Scientist: The target is a Bacteroidota transcriptional regulator, the AbiEi antitoxin of a type IV TA system.

Target sequence: MEKEGLLERLTHGIYLVPKKDELLGTLYPTTEEIAVEIAKRDKARIAPTGALALYQLGLSTQIPLKAVYLTDGAQRIITIGNSSIQFKKTAPRNLAIKDHLLMLIVQALKEIGQHKINDTHLEKLKPFVLQIDGEILKSQTKFAPVWVQKIITELRN

Starting minibinder: SPGWQLLDEEEGERFGERQLRSIERRLRRLLEGNGIPNADEIIRQVEREHRRNVQAFLDGRDPDAHAKYERFVSEVIARMYALAAAQ

Computed backbone of the complex, before any changes:
Amino acid sequence: MEKEGLLERLTHGIYLVPKKDELLGTLYPTTEEIAVEIAKRDKARIAPTGALALYQLGLSTQIPLKAVYLTDGAQRIITIGNSSIQFKKTAPRNLAIKDHLLMLIVQALKEIGQHKINDTHLEKLKPFVLQIDGEILKSQTKFAPVWVQKIITELRN
Amino acid sequence: SPGWQLLDEEEGERFGERQLRSIERRLRRLLEGNGIPNADEIIRQVEREHRRNVQAFLDGRDPDAHAKYERFVSEVIARMYALAAAQ
């Protein structure tokens, strides 16, 4: 009997229909793909934080088992196998930076901490900072902590 | 299109109904094409079991719901072949 698409229950009220491939079988989306789609349906803004932010910028090589996102929408915890997505509700100020790459850099710097930032971090971050439009940097960097602003300004030079 | 979907509960119910219609069309063709009596009764039983399985799954009430449904469908198919062989 040909197998119809299968539902998988991620949590109450959220169900997944994975992709079927005749050769490879059931193909699952990534945790990031799931998180982005949930945020879209929630009409919420999200931003990676913590270990996830470090991983996405290549400052860490370990894929975190718990993918943490700041959100202005509903708090959620979704378990997918041995991994999870956590939407952590935060104050509007913490999502004030609209540029996704700038926000990711800010969150990564906050996770490393002011006293632990080294030259290797700065070398890896510089090309990302240089990708951001100068007018965006001028208008949005002000919402980051002052010590983060100083680092971003120095990397731009 | 990525080929995968996220569904809310209402969408999950509609997904289950689309599956059911597909299964019913295939099963009716086989039953009537092989002259098997009681096709309507067999299809109604499949409808009830499928809807029961989908609802139990969506509610998270029965972790064995899929296995029970798969066994039921296998038994229906086995009965169909037994009836065809008795010609």

Colleague: All structures and binding outcomes here are computed, and none has been measured experimentally.

Scientist: With W4->Y, would the binder hold the target more firmly?

Colleague: No, far less firmly, by prediction. The binder's W4 sits in a loop and rests against target L16, P18, P29, E33 and E37. With tyrosine, no reliable bound arrangement emerges. The smaller, more polar ring probably cannot cover this patch as tryptophan does. The starting design remains our reference.

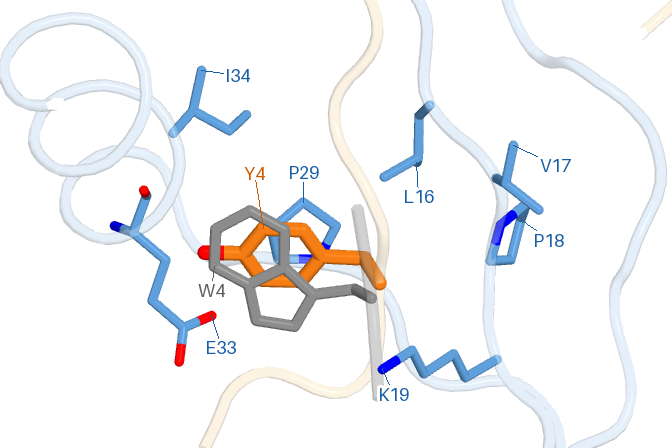
W4->Y is shown with the old side chain in gray, the new one in orange, and target residues including L16, P18, P29 and E33 in blue. In every panel, a dashed line is a polar contact in that particular model; only those that persist from model to model count as bonds in the text.

Scientist: Suppose we swap in I77->Y. Is that an upgrade for binding?

Colleague: Yes, a predicted upgrade. In the binder's third helix, I77 only grazes target M1, whereas tyrosine lies against target K3. Binder Y69 and V73 gain contacts with target L7 and L6, respectively, and binder R26 hydrogen-bonds to the backbone of target E2, though a bond to target R9 is lost. The longer side chain may help settle the target's N-terminal loop against the binder. This variant becomes the reference.

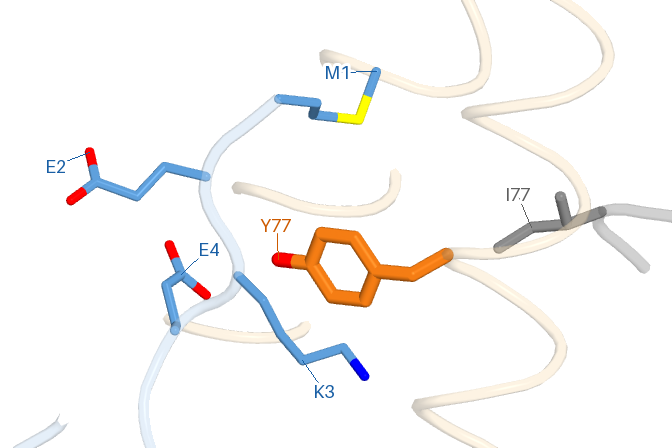
I77->Y is shown near target M1, E2, K3 and E4, with the old binder laid onto the new pose.

Scientist: Does L6->F give the target a stronger partner than the reference?

Colleague: No, a much weaker one is predicted. Binder L6 lies on a strand and nestles against target L16, E37 and I38. The phenylalanine variant cannot be placed with confidence, which suggests that a rigid, bulky ring fits this space poorly.

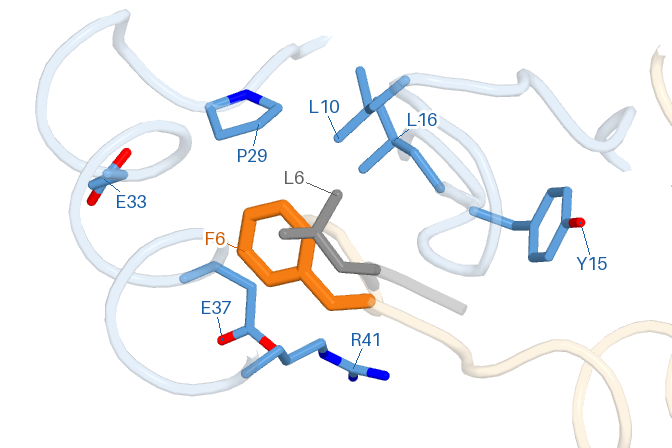
L6->F is shown with target residues including L16, E37 and R41.

Scientist: Tell me if E11->D compromises binding.

Colleague: Yes, predicted binding is compromised. E11, in the binder's first helix, forms a salt bridge with target R41. Aspartate keeps the charge but hardly reaches the arginine, and binder D8 loses its own bridge to it. Being one carbon shorter seems enough to disturb this cluster of charges.

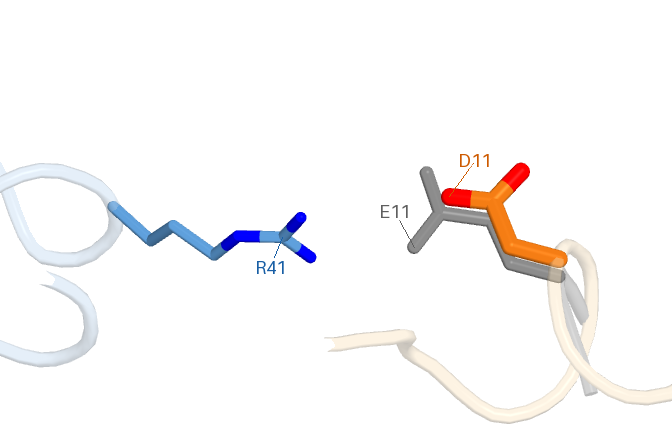
E11->D is shown beside target R41.

Scientist: Is binding diminished in the M80->V variant?

Colleague: Yes, diminished in the model. From the binder's third helix, M80 leans on target M1, while valine makes no lasting contact. Binder Y69 also loses its packing against target L6 and L7, although binder H66 picks up target L6. Methionine's reach may help hold the end of the target chain in place.

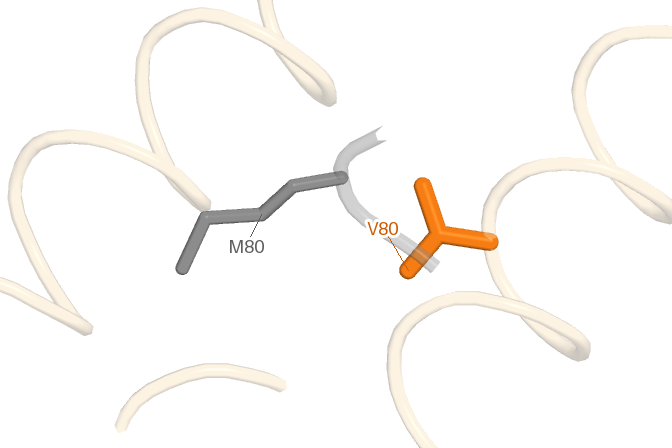
M80->V is shown with the old binder laid onto the new pose and no target residue close enough to draw.

Scientist: If we make L58->T, do we lose affinity?

Colleague: Yes, predicted affinity falls. L58, in the binder's second helix, presses against target Y15 and hydrogen-bonds to it through its own backbone. Threonine merely brushes target L10 and H12. The binder shifts, gaining contacts through its Q19 but losing polar links to target R41, E4 and E2. A short, polar side chain is probably a poor partner for the tyrosine ring.

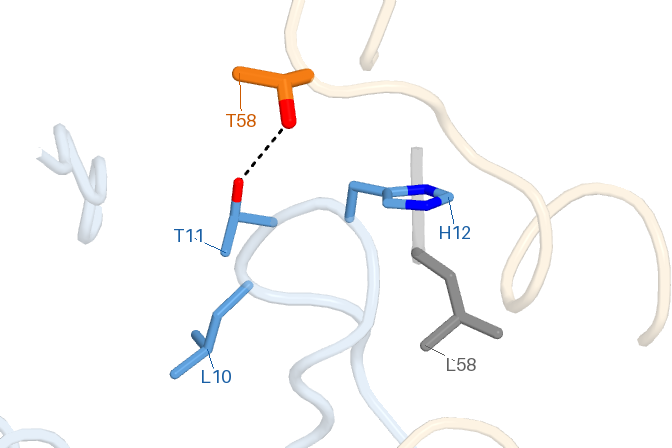
L58->T is shown near target L10, T11 and H12, with the old binder laid onto the new pose.

Scientist: Would L58->V make the binder hold on more firmly?

Colleague: No, it is expected to hold far less firmly. The reference's contact with target Y15 gives way to no dependable complex at all. Valine is nonpolar, so hydrophobicity alone appears insufficient. Like threonine, it is shorter than leucine and branches next to the backbone, which may cost both reach and helix stability. The contacts don't explain why valine fares worse.

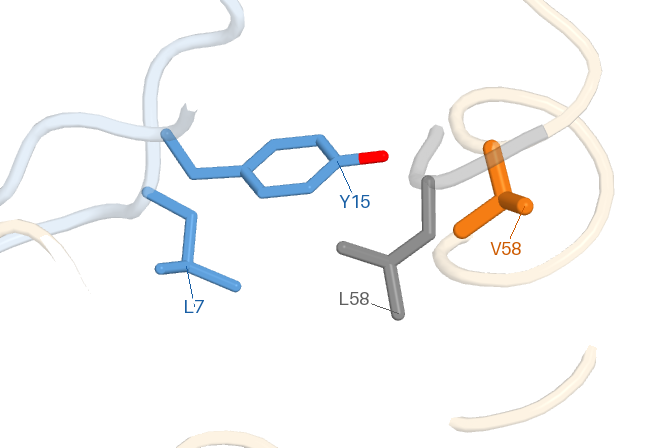
L58->V is shown near target L7 and Y15, with the variant laid onto the earlier design's pose.

Scientist: Suppose we put in H66->L. Would that be an upgrade?

Colleague: No, a predicted downgrade. H66, in the binder's third helix, skims target L7 and E8, and leucine makes fuller contact with that L7. A hydrogen bond to target R9 also returns. However, binder S22 and R26 lose hydrogen bonds to target E4 and E2, and binder Y69 leaves target L6. Those losses may outweigh the gains.

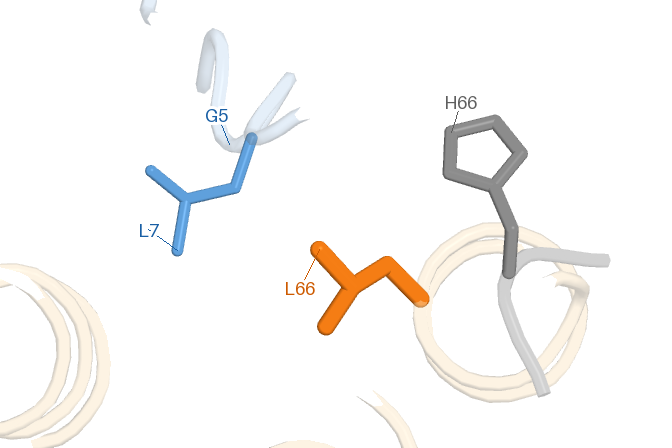
H66->L is shown near target G5 and L7, with the old binder laid onto the new pose.

Scientist: Does the target get a stronger partner with L6->E in the binder?

Colleague: No, a far weaker one, as computed. Leucine's fit against target L16, E37 and I38 is replaced by no convincing bound structure. Glutamate would put a negative charge beside nonpolar side chains and an acidic one. Taken with phenylalanine, this suggests that both shape and hydrophobicity matter here.

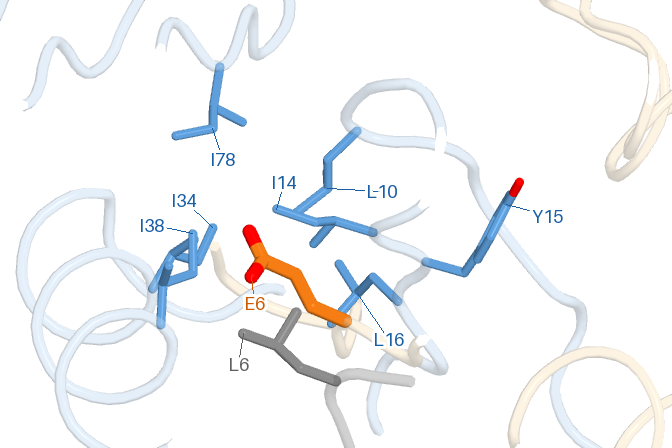
L6->E is shown with target residues including I14, L16, I34 and I38, with the variant laid onto the earlier design's pose.

Scientist: Tell me whether Q5->G compromises binding.

Colleague: Yes, it does in the prediction. Both residues make the same backbone hydrogen bond from the binder's strand to target V17, but binder S22 and R26 lose their links to target E4. The local contact doesn't explain the drop, though glycine's flexibility may loosen the strand.

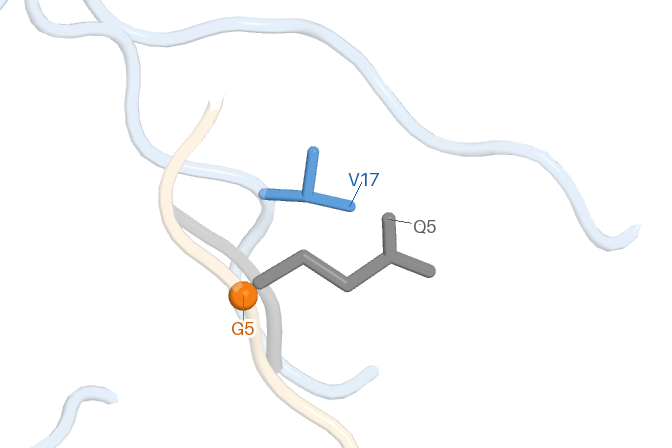
Q5->G is shown beside target V17.

Scientist: Is binding diminished with F15->I?

Colleague: Yes, modelled binding is greatly diminished. F15, in the binder's first helix, spans target L7 and V17. With isoleucine, the binder finds no trustworthy placement. The broad ring probably bridges those two nonpolar residues in a way the smaller side chain cannot.

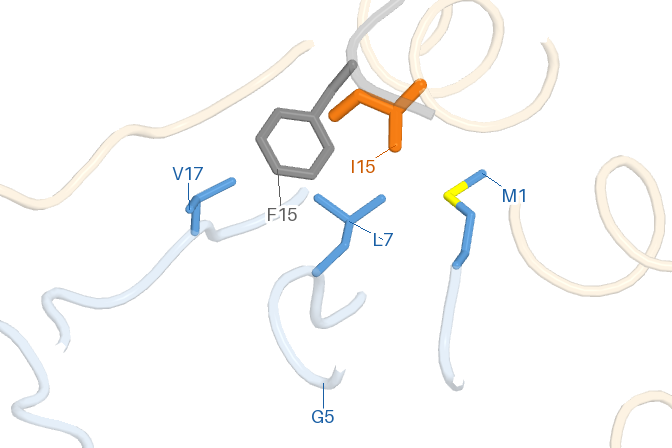
F15->I is shown with target M1, G5, L7 and V17.

Scientist: If we make N53->L, do we lose affinity?

Colleague: No, we are predicted to gain it. Neither residue at this position in the binder's second helix touches the target steadily. Elsewhere, the backbone of binder F57 gains a hydrogen bond to target R9, and binder H66 gains one to the backbone of target L7, while some contacts with target V17 and E4 disappear. That exchange offers no clear explanation, but leucine favors helices more than asparagine does and may steady the fold. The new reference carries I77->Y and N53->L.

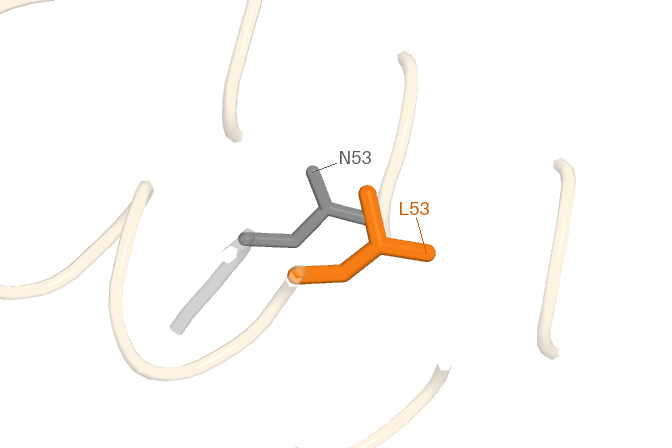
N53->L is shown with no target residue close enough to draw.

Scientist: With F57->V, would the binder grip more firmly?

Colleague: Yes, more firmly, according to the model. In the binder's second helix, F57 contacts target L7, E8, R9 and Y15, and valine keeps only L7 and E8. Hydrogen bonds to target R9, E2, K3 and L7 go too. In return, binder L6 meets target I14, and the backbone of binder L58 bonds to target Y15. Removing the ring may let its neighbors seat better. This change joins the reference.

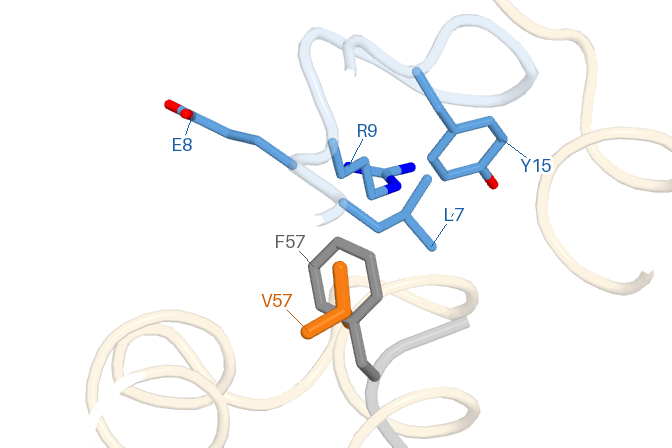
F57->V is shown with target L7, E8, R9 and Y15.

Scientist: Suppose we swap in E9->R. Is that an upgrade?

Colleague: No, the prediction is more of a wash. In the binder's first helix, either residue lies against target Y15, although binder Y69 loses its hydrogen bond to the backbone of target L7. The packing probably relies on the side chain's carbon stem more than on its charge. The reference keeps E9.

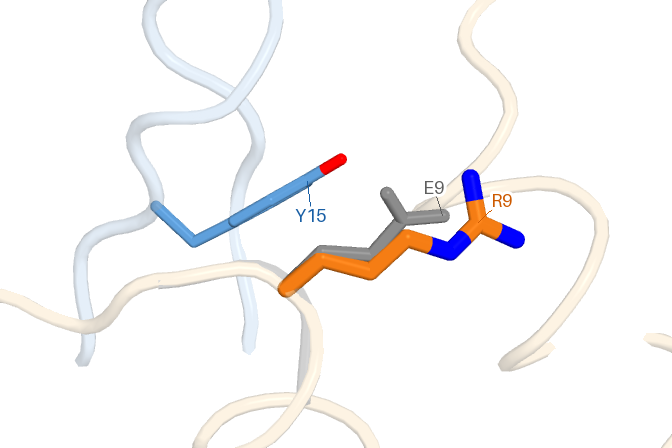
E9->R is shown beside target Y15.

Scientist: Does S74->N give the target a stronger partner?

Colleague: No, a roughly equivalent one is predicted. S74, in the binder's third helix, scarcely meets target E2. Asparagine hydrogen-bonds to target K3, and binder M80 gains contact with target M1. The new bond may do little more than replace bonds to water. The reference keeps S74.

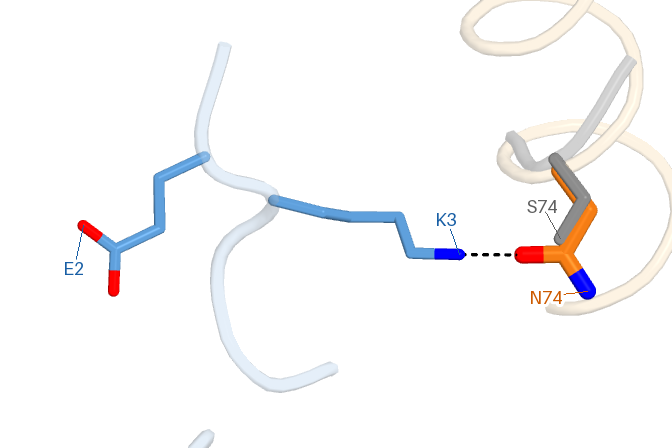
S74->N is shown with target E2 and K3.

Scientist: Which design is best overall?

Colleague: The one combining N53->L, F57->V and I77->Y. It is predicted to bind far better than the start, with a confidently modelled interface.

Its sequence is: SPGWQLLDEEEGERFGERQLRSIERRLRRLLEGNGIPNADEIIRQVEREHRRLVQAVLDGRDPDAHAKYERFVSEVYARMYALAAAQ

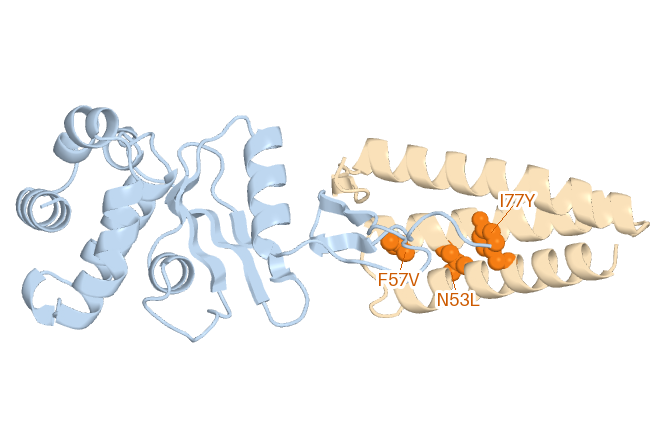
The whole final complex is shown with the target in pale blue, the binder in pale orange, and the side chains that differ from the start as orange spheres.

Scientist: What does this target want from a binder?

Colleague: The predictions favor a binder strand whose positions 5 and 7 pair with the backbone of target V17 and Y15, supported by well-fitted nonpolar side chains. Binder W4 covers the patch around target P18 and P29, binder L6 fits against target I14, E37 and I38, binder F15 spans target L7 and V17, and binder L58 reaches target Y15. They also favor glutamate's length at binder position 11 for target R41, and tyrosine at 77 for the target's N-terminal loop. The binder's second helix does better with leucine at 53 and a compact valine at 57, while positions 9 and 74 tolerate the changes tried.

On the binder, the predictions argue against smaller side chains at 4, 11, 15, 58 and 80, phenylalanine or glutamate at 6, glycine at 5, and leucine at 66. An extra local contact need not improve predicted binding, so each change has to be judged across the whole interface.